# A nanobody against the sulfurtransferase subunit TusB

The target is TusB, a sulfurtransferase complex subunit from a Poribacteria bacterium. Its site combines a largely hydrophobic helix face with neighboring strands and loops.

Target sequence: MKVLHIVRRPDDAYAMEMIAAQDSSHDLRVAFIQDGVFRPTAPTATRYVVEEDCVARGVEAAAESVTHEQLVDLIFDSDRVISW

Starting nanobody: QVQLQESGGGLVQAGGSLRLSCAASGSTIGDYLTGWYRQAPGKEREQVAGILPSGRTYYADSVKGRFTISRDNDTVYLQMNSLKPEDTAVYYCAAINLDFDREGTYDKYWGQGTQVTVSS

The target helix presents H68, E69, L71, V72, D73, I75 and F76 to the nanobody's framework and binding loops (CDRs). CDR3 also runs along the target's R80–S83 strand. Numbering is sequential along each chain and follows no antibody scheme. All structures and outcomes here are computed predictions, plausible but untested by experiment.

Mutant 1. The starting design, our first running best, receives R102→N and Y106→K in CDR3. R102 makes a backbone hydrogen bond to target S83, while Y106 rests against S83 and pairs backbones with V81. Predicted affinity declines sharply. No reliable pose emerges, and the substitutions' effects cannot be separated.

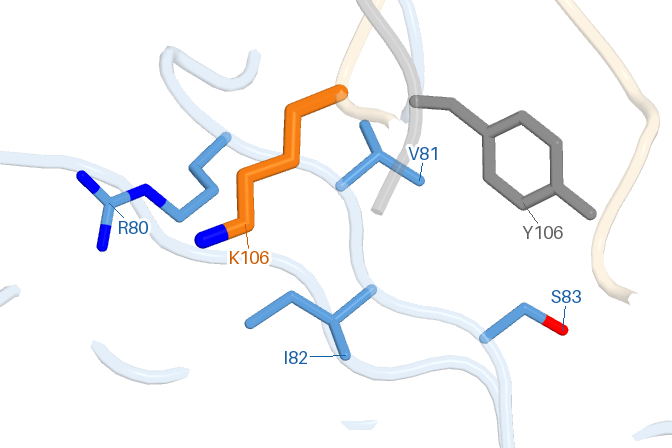
Y106→K overlaid on the earlier pose near target R80–S83, with the old side chain gray, the new orange and target residues blue. Only one of the repeated predictions is pictured each time, with dashes for its possible hydrogen bonds; the text follows the consensus of the predictions, so the two can differ.

Mutant 2. Y58→G removes a CDR2 ring lying against target E69 and V72, and Y106→Q replaces the ring on target S83. This binder is predicted to fall far short of the running best. Its placement is uncertain; losing both aromatic side chains may cost too much packing.

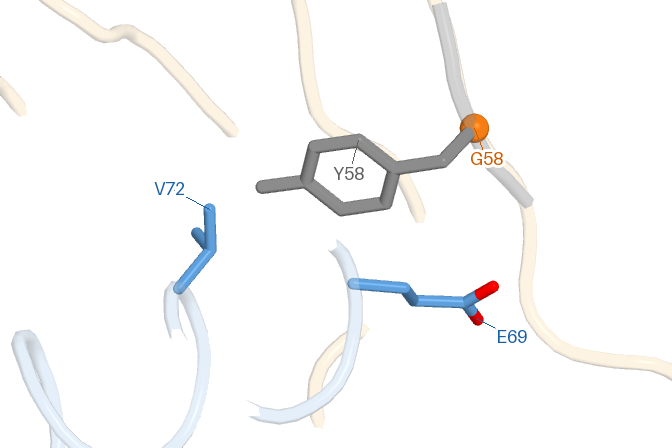
Y58→G overlaid on the earlier pose beside target E69 and V72.

Mutant 3. Y58→W enlarges the same CDR2 ring, while I96→P replaces a CDR3 residue touching target I75, F76 and V81. Once both are introduced, modelled binding becomes much weaker. With no dependable structure, crowding by tryptophan and backbone distortion by proline are only possibilities.

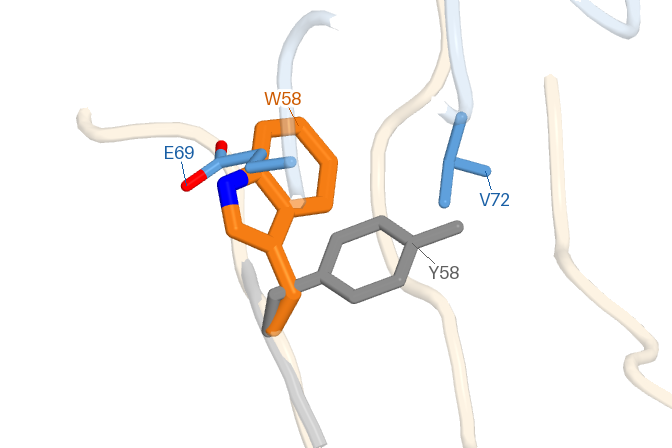
Y58→W overlaid on the earlier pose beside target E69 and V72.

Mutant 4. L33→V shortens a CDR1 side chain touching target V72 and F76, and Y59→F alters a CDR2 residue grazing target E69. The pair is expected to leave the nanobody about as able to bind, and is not kept. V33 reaches only target V72, and F59 makes no lasting contact. Some CDR3 packing disappears, perhaps offset by gains such as a salt bridge from binder E103 to target R8.

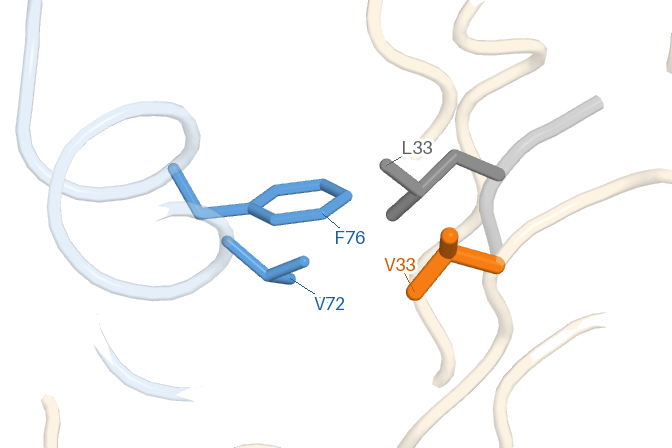
L33→V beside target V72 and F76.

Mutant 5. Y58→R changes the residue against target E69 and V72. K108→N replaces a CDR3 lysine that leans on target F76 and hydrogen-bonds to the F76 and S78 backbone. Computed affinity drops steeply. No trustworthy pose shows which substitution is responsible.

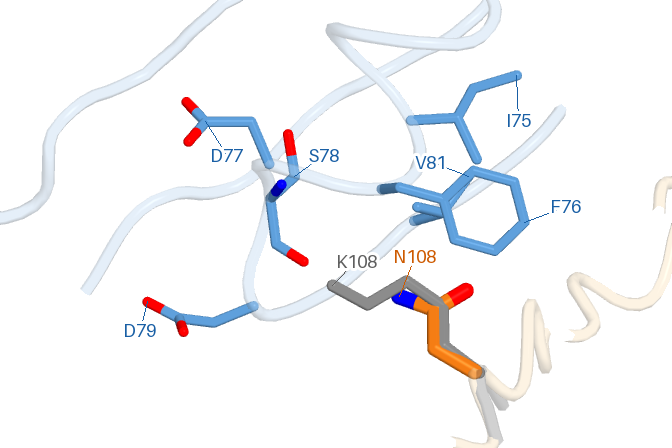
K108→N overlaid on the earlier pose near target I75–D79 and V81.

Mutant 6. E103→P and T105→E alter CDR3 residues resting on target W84 and R80, respectively. This binder is predicted to outbind the running best, and both substitutions carry forward. P103 still meets W84, while E105 forms a salt bridge with R80 and also reaches target I82. Charge pairing and a stiffer loop may together outweigh some lost packing at binder L98 and F100.

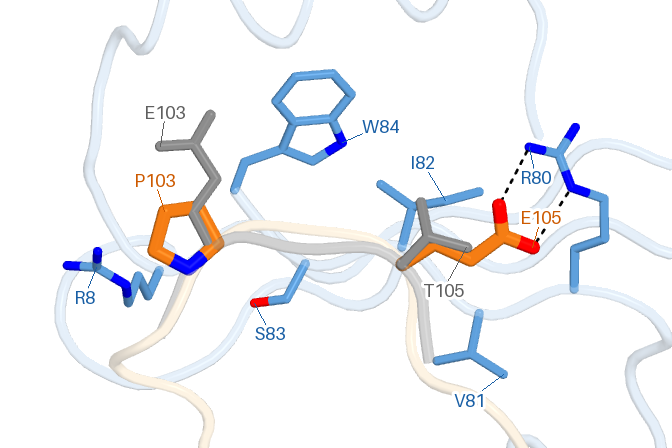
T105→E and E103→P with target R8 and R80–W84.

Mutant 7. P103→A removes the ring against target W84, and E105→R reverses the charge paired with target R80. With these changes, the nanobody becomes a far weaker binder in the prediction. Its pose is unresolved, but repulsion between the arginines is plausible, as is a looser loop.

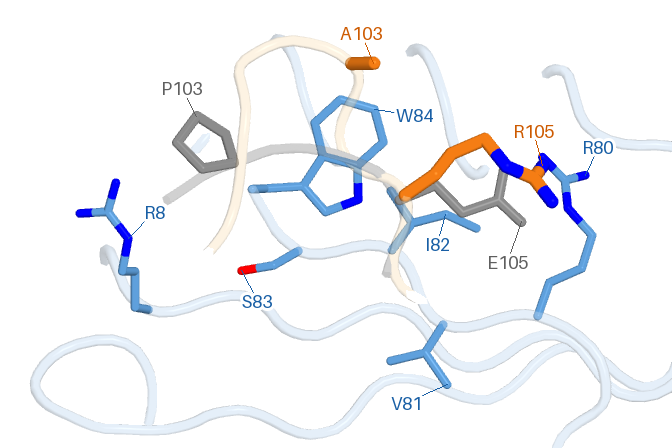
E105→R and P103→A overlaid on the earlier pose near target R8 and R80–W84.

Mutant 8. L33→S puts a small polar residue where leucine meets target V72 and F76. P103→R and E105→K place positive charges at the contacts with target W84 and R80. The nanobody is expected to be much less able to bind. No clear pose results; repulsion from R80 and lost hydrophobic packing could both contribute.

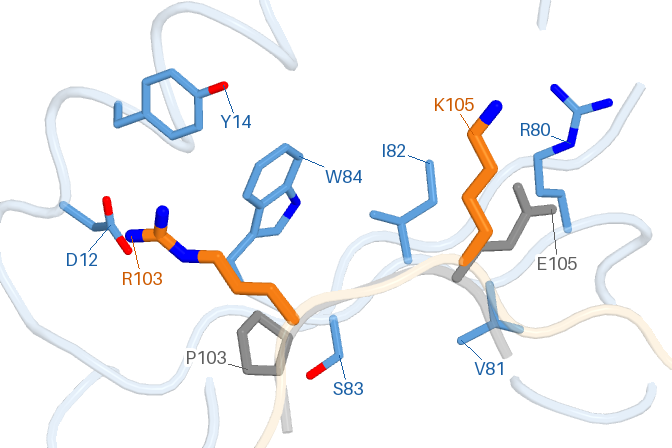
P103→R and E105→K with target D12, Y14 and R80–W84.

Mutant 9. G104→W adds a large side chain where CDR3 pairs backbones with target S83. Predicted affinity falls heavily. The placement is unreliable, but this lone substitution suggests that the close approach to the strand needs glycine's small size or backbone freedom.

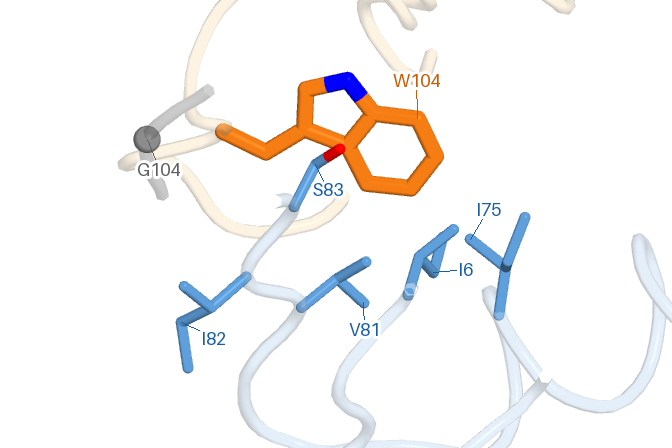
G104→W overlaid on the earlier pose near target I6, I75 and V81–S83.

Mutant 10. D101→N, R102→G and K108→P all fall in CDR3. In the running best, D101 only brushes target R8 and Q34, and R102 grazes S83. K108 lies against target I75 and F76, hydrogen-bonding to their backbone and that of S78. The mutant is predicted to underperform the running best by a wide margin. No credible pose explains why.

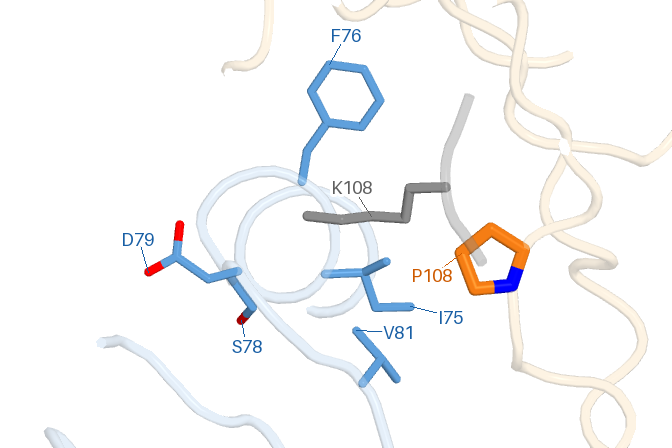
K108→P near target I75, F76, S78, D79 and V81.

Mutant 11. Y58→V trades the ring against target E69 and V72 for a small branched side chain. Once it is introduced, modelled binding becomes tighter, making this the running best. V58 touches target H68 and E69. Nearby, binder Q47 hydrogen-bonds to the E69 backbone, binder L52 meets V72, and binder R56 forms a salt bridge with target E52. Valine may let its neighbors settle closer.

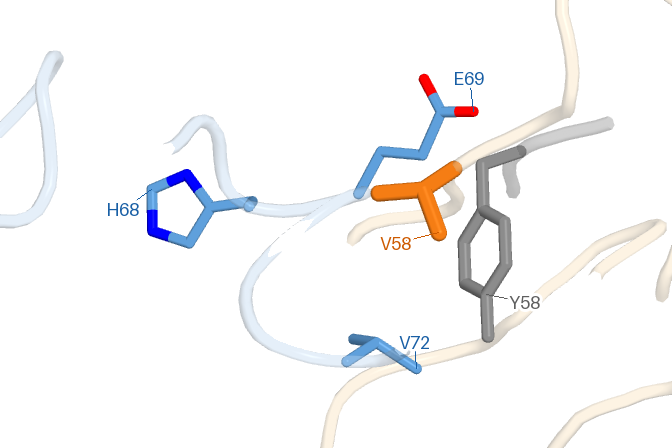
Y58→V beside target H68, E69 and V72.

Mutant 12. F100→Y adds a hydroxyl to a CDR3 ring nestled among target I6, I33, L71 and I75, while G104→Y enlarges the glycine paired with target S83. These are expected to leave the nanobody far less able to bind. Its pose is uncertain. Bulk at 104 echoes mutant 9, though burying a hydroxyl could also be costly.

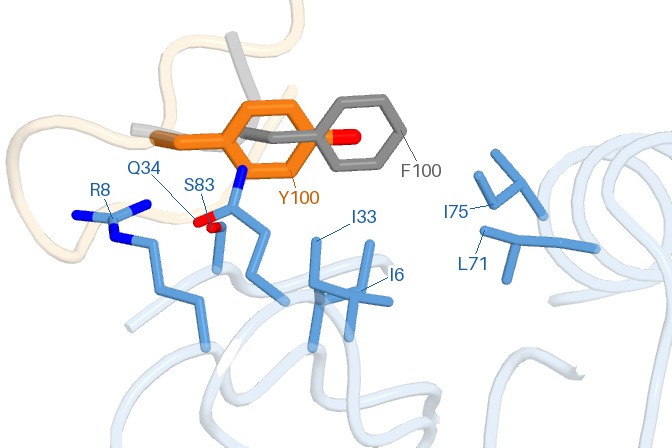
F100→Y among target I6, R8, I33, Q34, L71, I75 and S83.

Mutant 13. G104→L and Y106→W enlarge the residues pairing with target S83 and V81, and K108→Y replaces the lysine bonded to target F76 and S78. Computed affinity declines greatly. No firm pose emerges, but crowding at binder position 104 is again a reasonable suspect.

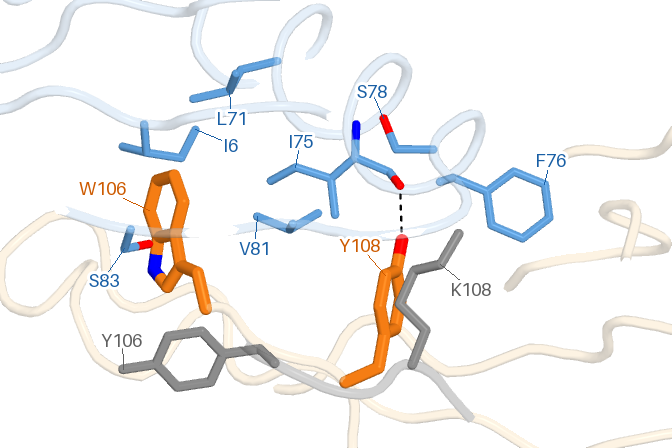
K108→Y and Y106→W near target I6, L71, I75, F76, S78, V81 and S83.

Mutant 14. D101→N, D107→E and K108→P come together in CDR3. D101 now hydrogen-bonds to target R8 and Q34, D107 has no stable partner, and K108 bonds to the target backbone at F76 and S78. This binder is predicted to outbind the running best, and all three substitutions are kept. N101 preserves its bonds, E107 skims target D79, and P108 rests on F76 without lysine's hydrogen bonds. Binder R56, L98 and R102 gain contacts with target H68, V81 and S83, respectively, perhaps reflecting a better-shaped loop. Mutant 10 shares two of these substitutions, which casts suspicion on its R102→G, although it also lacks V58 and E107.

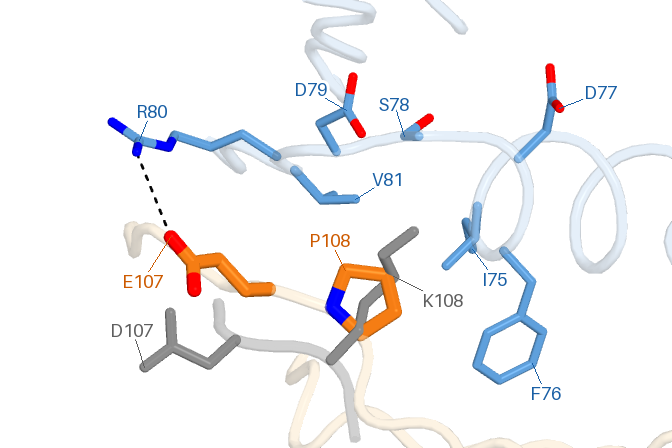
K108→P and D107→E beside target I75–V81.

Mutant 15. D99→L changes a CDR3 residue grazing target S83, R102→S changes one with a backbone hydrogen bond to S83, and P108→L replaces the ring on target F76. With these in place, predicted binding becomes much weaker. L99 and S102 only brush S83, while L108 still meets F76. The lost hydrogen bond or greater loop flexibility may be responsible.

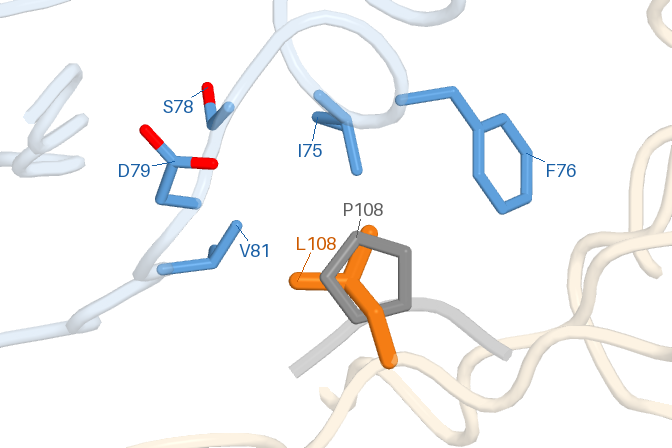
P108→L near target I75, F76, S78, D79 and V81.

Mutant 16. L98→F enlarges a CDR3 side chain against target I6, I75 and V81, and N101→P replaces the residue bonded to target R8 and Q34. The pair is expected to leave the nanobody much less able to bind. F98 additionally reaches target S83, but P101 loses the Q34 bond and binder G104 loses a backbone bond to S83. The extra packing apparently cannot repay the disturbed hydrogen bonding.

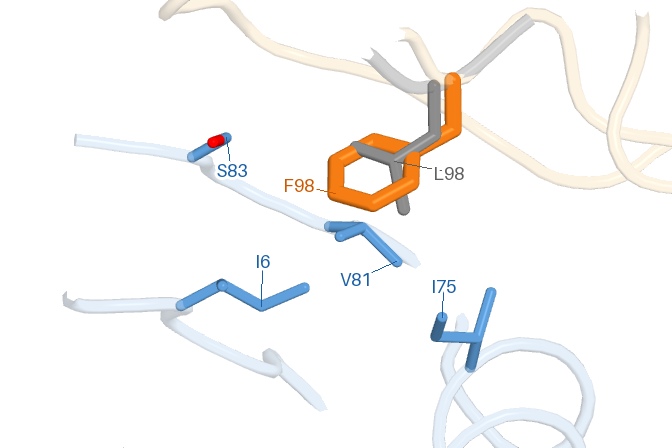
L98→F among target I6, I75, V81 and S83.

Mutant 17. Y59→W in CDR2 and A95→S in CDR3 alter residues that scarcely reach target E69 and F76, respectively. Predicted affinity declines sharply. Both new residues remain marginal, so their own contacts do not explain this. Binder Q47, L98 and R102 lose contacts with target D73, I6 and S83, suggesting an indirect shift.

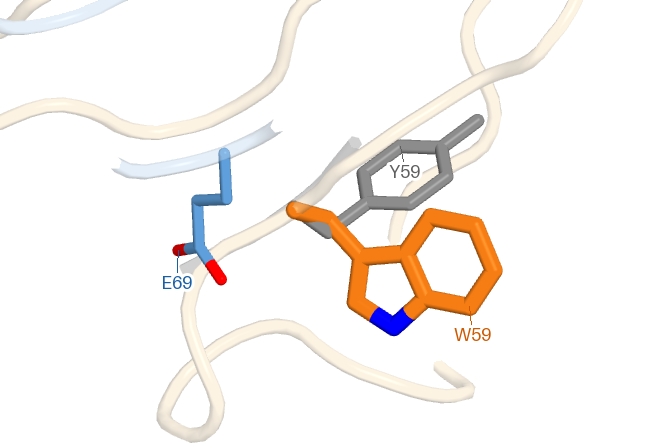
Y59→W beside target E69.

The best design overall is mutant 14, carrying Y58→V, D101→N, E103→P, T105→E, D107→E and K108→P. It is predicted to bind far better than the start, with a confidently modelled interface.

Final sequence: QVQLQESGGGLVQAGGSLRLSCAASGSTIGDYLTGWYRQAPGKEREQVAGILPSGRTVYADSVKGRFTISRDNDTVYLQMNSLKPEDTAVYYCAAINLDFNRPGEYEPYWGQGTQVTVSS

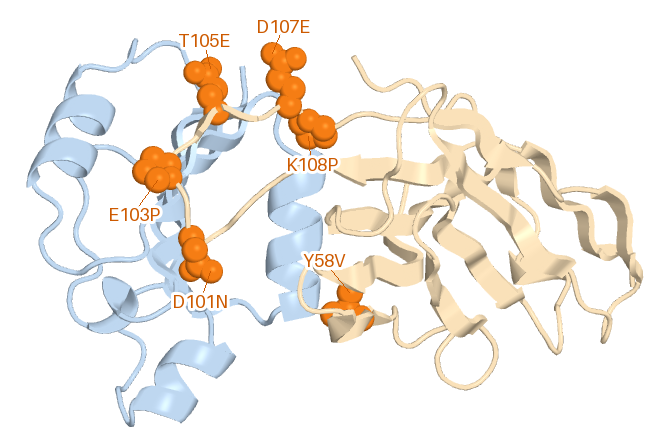
The final complex, with the target pale blue, the binder pale orange and side chains that differ from the start as orange spheres.

The predictions favor a binder that covers the target's hydrophobic surface while pairing with its strand. Binder L33, Y37, A94, I96, P108 and W110 surround target F76, and nonpolar L98 and F100 reach target I6 and I75. Compact valine suits binder position 58 better than tyrosine. Polar Y37, Q47, R56 and N101 supply the binder's flanking hydrogen bonds.

Along the strand, the predictions favor glycine at binder position 104 and the backbone bonds of R102, G104 and Y106. They also favor glutamate at 105, facing target R80, and prolines at 103 and 108, though none of these three is tested alone. They disfavor bulk at 104 most directly. Combined substitutions also caution against positive charge at 105, proline at 96 or 101, and replacing R102 or Y106.